# Mutations in an antibody Fv against a cyclophilin-like protein

The target was a cyclophilin TM1367-like domain-containing protein from Nitrososphaerota.

Target sequence: MSLSRIPVRIEVEGVGSFEGELIRFYAPMTVRALLNMLPIGGAIALWDYAIYFQIELSRGAEKIVRRIKPGDILYWPPGSCIALAFSEASPPAQMVKIGEYKGDYERLRGARAGARIRISKL

Starting Fv, with VH and VL each numbered sequentially: VH: EVQLVQSGAEVKKPGESLKISCKGSGYTFTDYRIGWVRQMPGKGLEWMGYINPEFSSTRYSEKFKVQVTISADKSISTAYLQWSSLKASDTAMYYCARGLDPSKPPNYIDVWGQGTLVTVSS VL: DIVMTQTPLSLSVTPGQPASISCRSSQSLLEIAGRIQLHWYLQKPGQSPQLLIYEASNRASGVPDRFSGSGSGTDFTLKISRVEAEDVGVYYCMQGFQPPFTFGQGTKVEIK

Modelled complex:
Amino acid sequence: MSLSRIPVRIEVEGVGSFEGELIRFYAPMTVRALLNMLPIGGAIALWDYAIYFQIELSRGAEKIVRRIKPGDILYWPPGSCIALAFSEASPPAQMVKIGEYKGDYERLRGARAGARIRISKL
Amino acid sequence: EVQLVQSGAEVKKPGESLKISCKGSGYTFTDYRIGWVRQMPGKGLEWMGYINPEFSSTRYSEKFKVQVTISADKSISTAYLQWSSLKASDTAMYYCARGLDPSKPPNYIDVWGQGTLVTVSS
Amino acid sequence: DIVMTQTPLSLSVTPGQPASISCRSSQSLLEIAGRIQLHWYLQKPGQSPQLLIYEASNRASGVPDRFSGSGSGTDFTLKISRVEAEDVGVYYCMQGFQPPFTFGQGTKVEIK
């Protein structure tokens, strides 16, 4: 039996831990592919509204998000990257929402480029 | 200091299997993705794909996706390129390569291995 | 796939004279963050390729300042202010903007 919301732990070097969920109904096939890849991670980089890191997922945009909100977990096919948003923003083309994380979003705003991130199933 | 050392030249017949290696040293192996580049005799460079050794996740050029397997053994800091059944058209020089930016796929390569010449002939 | 076109494909240069190599991409290589995913390599005879220029204009460690890169969008240039004998080889541009990453055809540089 598969859950519609899959709990994950997010660990960011120098920042700490967050809990989140991958949420199937936002992008069922993308979430399925990500579940088979967990754990994922790497060195982060920064956007004005999010931290992000590259992964080896080759899927196109399944469902395009219209607005980015703090706490969104996102997949961006053009860069093959996962993002954790800490600010509201207009999405780039092809941005896909895949889940949500909880906690103090401002802690992520302080993350340093090059810090390591890991997302694993709870 | 940072080095990628590849296994030696191979002479093979069509239909044989082959696994060539690329050992990284002078850096934290799992921090960087390792790519593979083919150079057919007298031709230019072709990007084949790469592996993220930390998570054993791979990404292939569509041209090579079913032709080769990329893998790694992070316990010995080694990446591999493997064929299950070689063809004469696989005759080429094969380079392993590391990207400059640990947060990205090897989309610009700062360290190249010395190359492994693979010759496939009857 | 992004097509990378180099001109000229072959270049004979008198030592001490300048050289210029053009690279054109079939689409912009400028990322949203402002980085240009265009890189230059030199493959000297019998050697592995080596990085010369990354992100259009940054010299890699140990590369002499006679090498410079420029350009934006789809048009890029590698310049060698004074060609030396050790500069002989094949020069490749490469896009790192999106997979599959692709190389230009190469420009063979020879001493006249």
């Amino acid at each position: 039996m598969s859950l519609s919301r899959i709990p994950v732990r997010i660990e960011v070097e120098g920042v700490g831990s967050f809990e989140g969920e991958l949420i199937r109904f936002y992008a069922p096939m993308t979430v399925r592919a990500l579940l088979n890849m967990l754990p994922i991670g790497g060195a982060i980089a920064l956007w004005d509204y999010a931290i992000y890191f590259q992964i080896e997922l080759s899927r196109g945009a399944e469902k395009i998000v219209r607005r980015i909100k703090p706490g969104d977990i996102l997949y961006w096919p053009p860069g093959s990257c996962i993002a954790l948003a800490f600010s509201e923003a207009s999405p780039p083309a092809q941005m896909v929402k895949i889940g949500e994380y909880k906690g103090d979003y401002e802690r992520l705003r302080g993350a340093r480029a090059g810090a390591r991130i890991r997302i694993s199933k709870l | 200091e940072v080095q990628l050392v590849q296994s030696g030249a191979e002479v093979k017949k069509p239909g044989e299997s082959l696994k060539i290696s690329c050992k990284g040293s002078g850096y934290t192996f799992t921090d960087y993705r390792i790519g593979w580049v083919r150079q057919m005799p007298g031709k230019g460079l072709e990007w084949m794909g790469y592996i993220n050794p930390e998570f054993s996740s791979t990404r292939y050029s569509e041209k090579f996706k079913v032709q080769v397997t990329i893998s790694a053994d992070k316990s010995i800091s080694t990446a591999y390129l493997q064929w299950s059944s070689l063809k004469a058209s696989d005759t080429a020089m094969y380079y392993c390569a590391r990207g400059l930016d640990p947060s990205k796929p090897p989309n610009y390569i700062d360290v190249w291995g010395q190359g492994t010449l693979v010759t496939v002939s009857s | 796939d992004i097509v990378m076109t180099q001109t000229p494909l072959s270049l004979s240069v008198t030592p001490g004279q300048p050289a210029s190599i053009s690279c054109r991409s079939s689409q912009s290589l400028l990322e949203i963050a402002g980085r240009i995913q265009l890189h230059w390599y030199l493959q000297k005879p019998g050697q592995s390729p080596q990085l010369l220029i990354y992100e259009a204009s940054n010299r890699a460690s140990g590369v002499p300042d006679r090498f410079s890169g420029s350009g934006s969008g789809t048009d890029f240039t590698l310049k060698i202010s004074r060609v030396e004998a050790e500069d002989v080889g094949v020069y490749y541009c490469m896009q790192g903007f999106q997979p599959p990453f692709t190389f230009g055809q190469g420009t063979k540089v020879e001493i006249k």

All structures and binding effects described here were predicted by computation, and none was measured.

## Tyrosine at VH 31

Tyrosine in place of VH Asp31 gave a better predicted binder, which became the baseline. In CDR-H1, the aspartate had formed a salt bridge with target Arg116, whereas the tyrosine packed against it. An aromatic ring may have suited the arginine's flat, charged end.

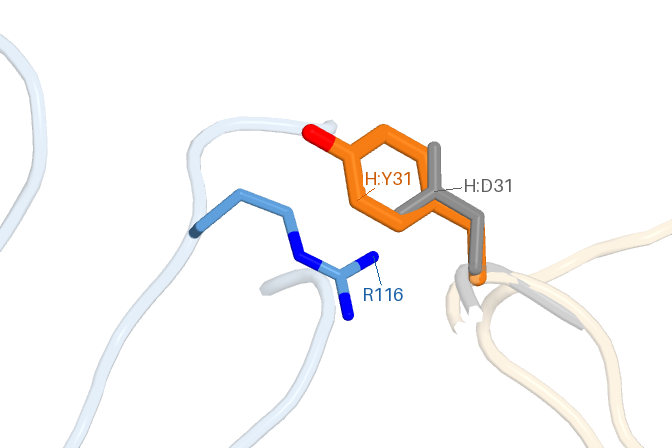
Tyrosine (orange, new) in place of VH Asp31 (gray, old), beside target Arg116 (blue). Here and below, any dashes link polar atoms that lie close in one sampled model; the text follows the consensus of the predictions, so the two can differ.

## Phenylalanine at VH 54, valine at VH 55

With phenylalanine in place of VH Glu54 and valine in place of VH Phe55, the Fv was a far poorer predicted binder. No reliable complex emerged. In CDR-H2, Glu54 had paired with target Arg116 and Phe55 had covered target Pro39, Ile40 and Gly41, so losing either the charge or the ring could have mattered.

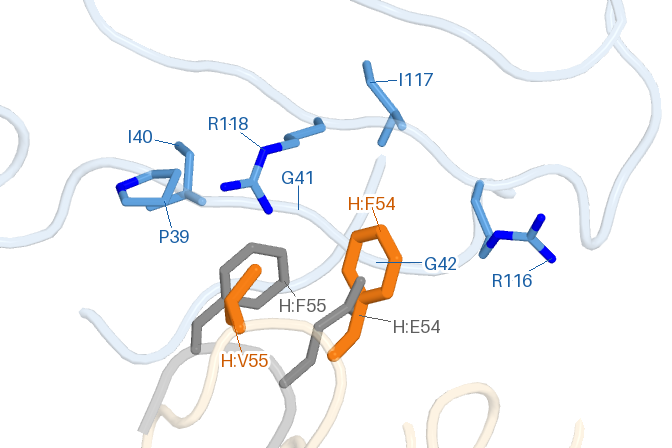
VH Phe54 and Val55, with target Pro39 to Gly42 and Arg116 to Arg118.

## Glutamine at VH 31, methionine at VH 55

Glutamine in place of VH Tyr31, with methionine in place of VH Phe55, made a much poorer predicted binder whose placement was uncertain. Flexible chains replaced the rings that had rested on target Arg116 and Pro39 to Gly41, although their separate effects were unresolved.

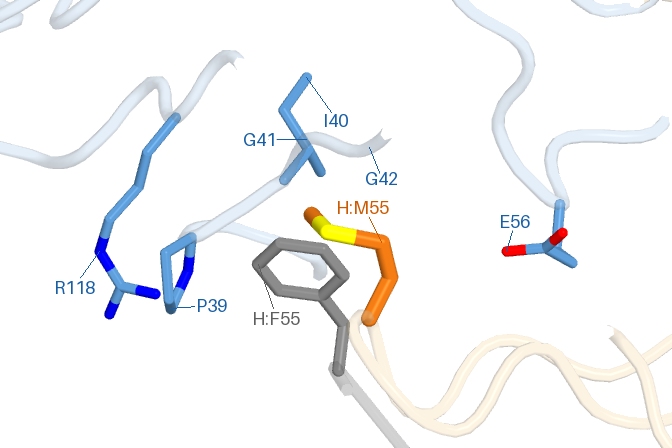
Methionine in place of VH Phe55, overlaid on the baseline pose near target Pro39 to Gly42.

## Aspartate at VH 31, glycine at VH 105

The variant carrying aspartate in place of VH Tyr31 and glycine in place of VH Pro105 was a far poorer predicted binder, without a dependable pose. It undid the tyrosine packing on target Arg116 and removed a proline that had touched target Gln54. Glycine may also have loosened CDR-H3.

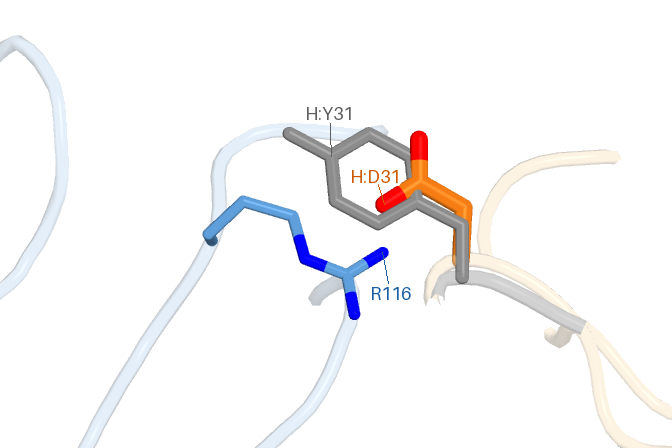
Aspartate in place of VH Tyr31, beside target Arg116.

## Tyrosine at VH 57

Tyrosine in place of VH Ser57 produced a much poorer predicted binder. The CDR-H2 serine had packed against and hydrogen-bonded to target Glu56, but the variant could not be positioned reliably. The long phenolic side chain perhaps did not fit.

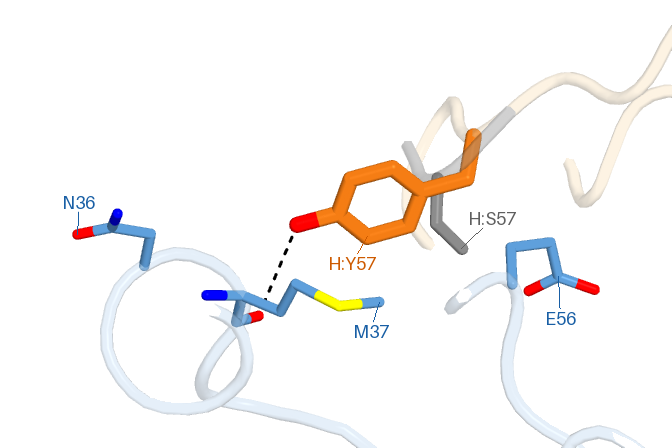
Tyrosine in place of VH Ser57, with target Asn36, Met37 and Glu56.

## Leucine at VH 105

Leucine in place of VH Pro105 left predicted binding about the same and was not retained. It kept the contact with target Gln54 and added target Tyr52, while VH Arg59 exchanged its hydrogen bond to target Ser58 for packing. Gains and losses may have cancelled.

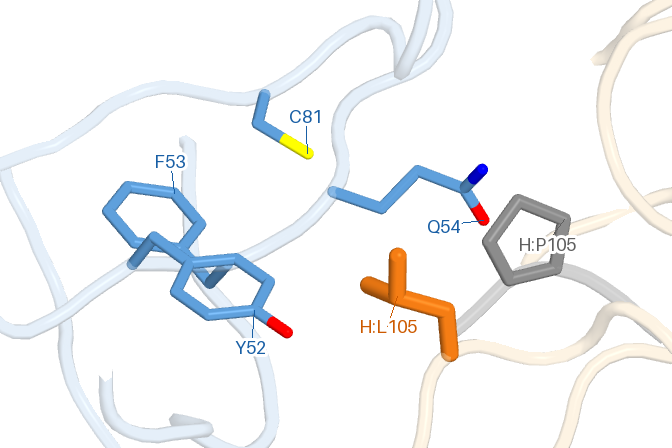
Leucine in place of VH Pro105, with the baseline overlaid, near target Tyr52 and Gln54.

## Histidine at VH 57, isoleucine at VL 33

Together, histidine in place of VH Ser57 and isoleucine in place of VL Ala33 yielded a far better predicted binder, and both entered the baseline. Where serine had engaged only target Glu56, histidine packed against target Met37, Ile40 and Glu56 and hydrogen-bonded to the Met37 backbone. Its compact polar ring plausibly fitted where tyrosine had not. Neither residue at VL 33, in CDR-L1, made a consistent contact, which suggested, without proving, that histidine contributed more.

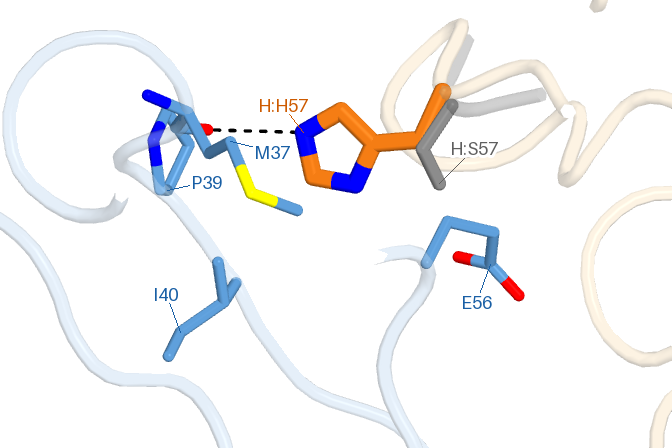
Histidine in place of VH Ser57, with target Met37, Pro39, Ile40 and Glu56.

## Valine at VL 32

Valine in place of VL Ile32 gave a comparable predicted binder, so the baseline stood. Although the isoleucine had touched target Trp76 in the starting complex, neither residue held a persistent contact here, which may explain the tolerance.

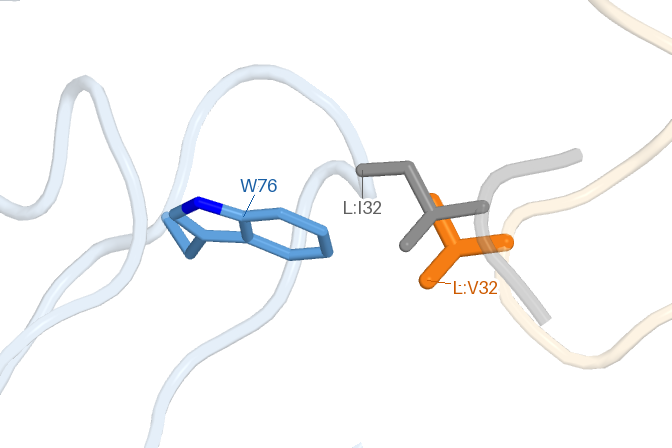
Valine in place of VL Ile32, near target Trp76.

## Glycine at VH 100, threonine at VH 106

Glycine in place of VH Leu100 and threonine in place of VH Pro106 made a better predicted binder and were carried forward. Neither position steadily engaged the target before or after. Nearby, however, VH Pro102 gained packing against target Ala43, and VH Pro105 against target Tyr52, suggesting that CDR-H3 had settled differently.

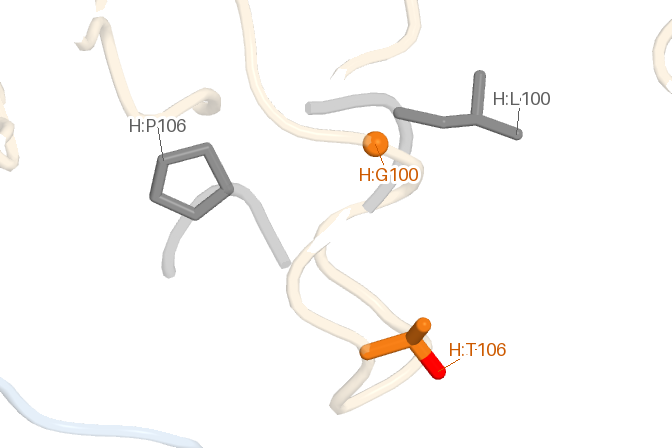
VH Gly100 and Thr106, with the earlier binder overlaid and no target residue close enough to draw.

## Proline at VH 59

With proline in place of VH Arg59, the variant was a far poorer predicted binder. Packing against target Glu56 survived, but the arginine's hydrogen bonds to target Ser58 and Ser80 did not, as proline cannot donate any. Target Glu56 also lost its hydrogen bond with VH Tyr50 while gaining one with VH His57.

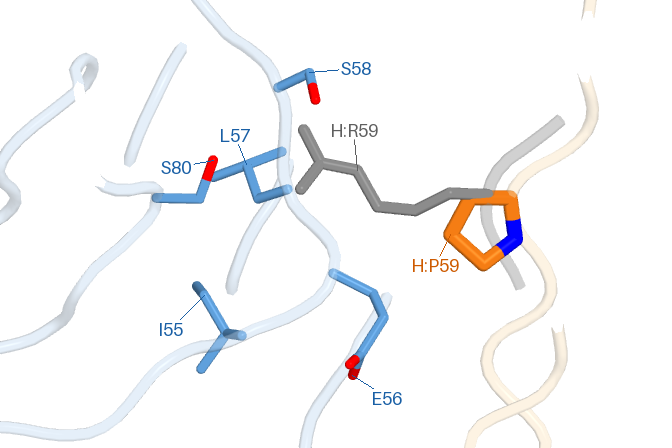
Proline in place of VH Arg59, with target Glu56, Ser58 and Ser80.

## Tryptophan at VH 55, serine at VL 33

Tryptophan in place of VH Phe55, combined with serine in place of VL Ile33, gave a much poorer predicted binder. The larger ring retained target Pro39 and Ile40 but lost Gly41. Serine only grazed target Trp47, against which the isoleucine had by then packed. The bond from VH Tyr50 to target Glu56 and packing on target Ala43 and Trp76 also disappeared, and either mutation could have been responsible.

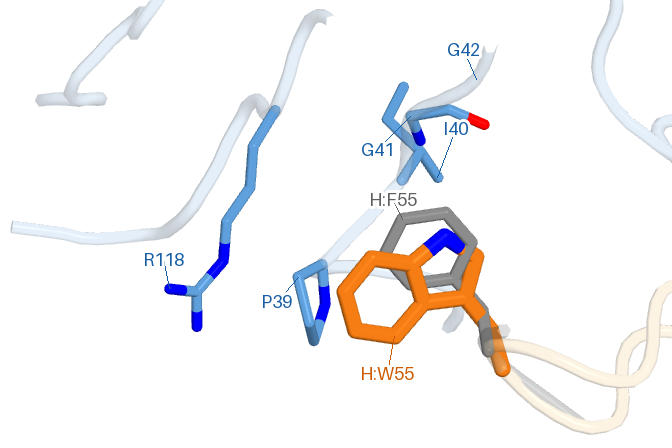
Tryptophan in place of VH Phe55, with target Pro39 to Gly42 and Arg118.

## Tyrosine at VH 55, tryptophan at VH 59

Pairing tyrosine in place of VH Phe55 with tryptophan in place of VH Arg59 resulted in a far poorer predicted binder. Tyrosine preserved the packing on target Pro39 to Gly41. Tryptophan lay against target Gln54, Glu56 and Ser80 and kept the hydrogen bond to Ser58, but not that to Ser80. VH Tyr50 again lost its bond to target Glu56, so extra packing apparently did not compensate.

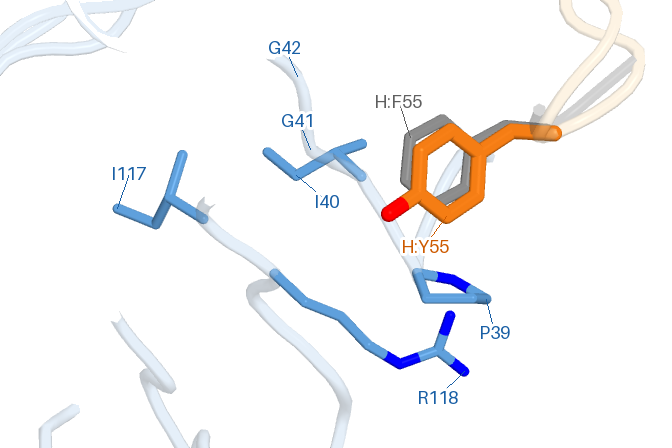
Tyrosine in place of VH Phe55, with target Pro39 to Gly42, Ile117 and Arg118.

## Asparagine at VH 33

Asparagine in place of VH Arg33 made a much poorer predicted binder, with no convincing bound arrangement. The CDR-H1 arginine had formed a salt bridge with target Glu56 and a hydrogen bond to the target Gln54 backbone. Short, neutral asparagine presumably could replace neither.

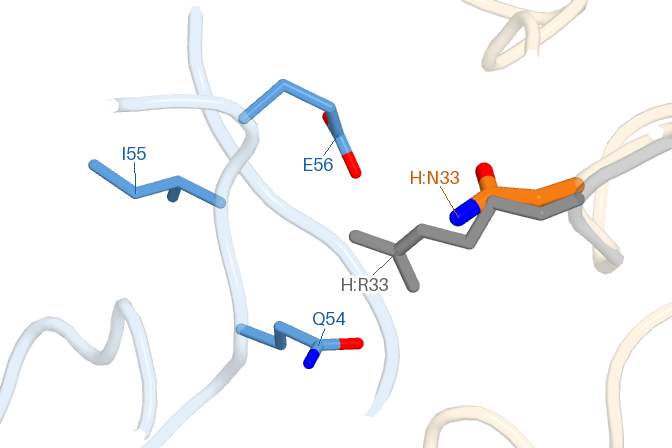
Asparagine in place of VH Arg33, overlaid on the baseline pose near target Gln54 to Glu56.

## Glutamate at VH 31, asparagine at VH 33

Glutamate in place of VH Tyr31, alongside asparagine in place of VH Arg33, produced a far poorer predicted binder in a different pose. Position 31 lost target Arg116 and found no steady partner, while asparagine hydrogen-bonded to target Asp48 instead of Gln54 and Glu56. The arginine had probably helped orient the Fv.

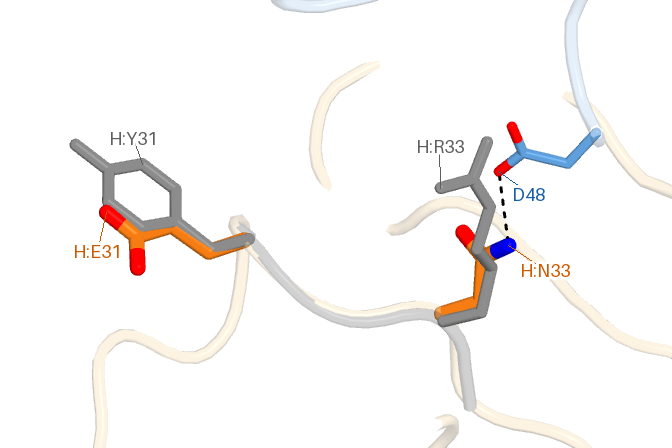
VH Glu31 and Asn33, with the baseline overlaid, near target Asp48.

## Arginine at VH 102, asparagine at VH 103

Arginine in place of VH Pro102 and asparagine in place of VH Ser103 gave a much poorer predicted binder. Arginine merely brushed target Ala43, where proline had packed. Asparagine, unlike the loosely engaged serine, packed against target Gly114 and formed a backbone-to-backbone hydrogen bond with it. Losses elsewhere, including packing on target Tyr52 and the VH Tyr50 bond to target Glu56, may have outweighed this gain.

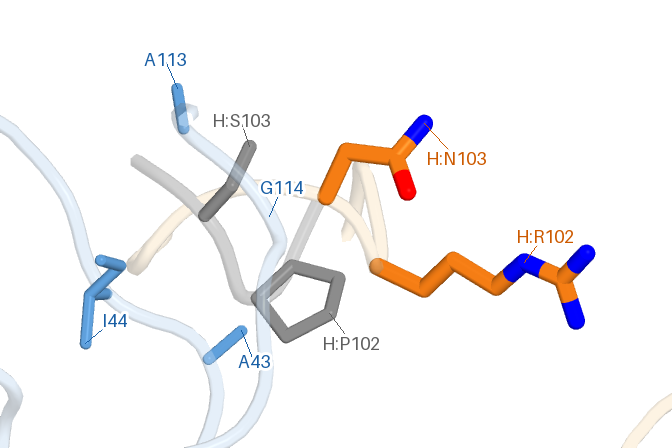
VH Arg102 and Asn103, with target Ala43, Ile44, Ala113 and Gly114.

## Arginine at VH 30, methionine at VH 103

With arginine in place of VH Thr30 and methionine in place of VH Ser103, the Fv was a far poorer predicted binder. Position 30 lost a glancing contact with target Arg116. Methionine packed against target Gly114, which serine had only skimmed, while VH Pro102 lost target Ala43 and VH Pro105 gained target Ala45. These modest shifts did not explain so large a decline.

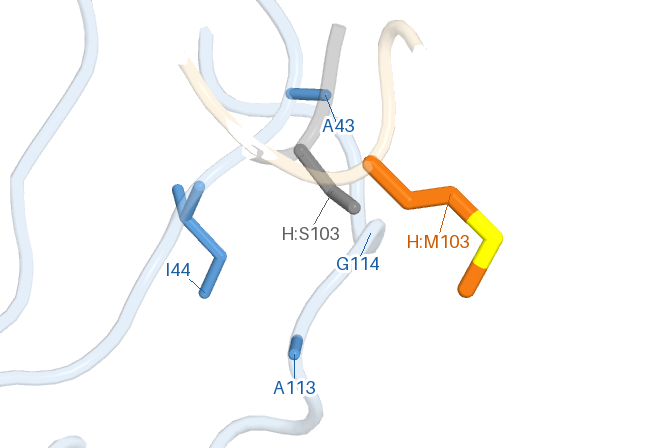
Methionine in place of VH Ser103, with target Ala43, Ile44, Ala113 and Gly114.

## The final design and what the predictions favored

The best design carried VH Tyr31, His57, Gly100 and Thr106 with VL Ile33, and was a far better predicted binder than the starting Fv, with a confidently modelled interface.

Final sequence: VH: EVQLVQSGAEVKKPGESLKISCKGSGYTFTYYRIGWVRQMPGKGLEWMGYINPEFSHTRYSEKFKVQVTISADKSISTAYLQWSSLKASDTAMYYCARGGDPSKPTNYIDVWGQGTLVTVSS VL: DIVMTQTPLSLSVTPGQPASISCRSSQSLLEIIGRIQLHWYLQKPGQSPQLLIYEASNRASGVPDRFSGSGSGTDFTLKISRVEAEDVGVYYCMQGFQPPFTFGQGTKVEIK

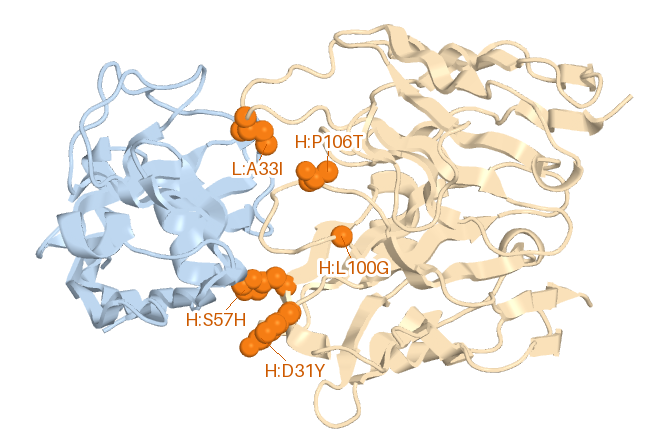
The final complex, with the target pale blue, the binder pale orange and mutated side chains as orange spheres.

The predictions favored a polar network around target Glu56: a long, positive VH Arg33, hydrogen bonds from VH Tyr50 and Asn52, and VH Arg59 reaching target Ser58 and Ser80. Beside it, they favored phenylalanine at VH 55 over target Pro39 to Gly41, and a compact polar ring at VH 57 against target Met37. Target Arg116 was best served by aromatic VH Tyr31 and acidic VH Glu54. Nonpolar side chains completed the interface, with VH Pro102 and Pro105 on target Ala43 and Tyr52, VL Ile32 on target Trp76 and Pro92, and VL Ile33 on target Trp47.

The predictions disfavored asparagine at VH 33, tyrosine at VH 57 and proline at VH 59. Replacements of VH Phe55 and larger residues at VH 103 also fared poorly, though only paired mutations were tested. Every variant seen to lose the hydrogen bond between VH Tyr50 and target Glu56 was a far poorer predicted binder, whatever contacts it gained.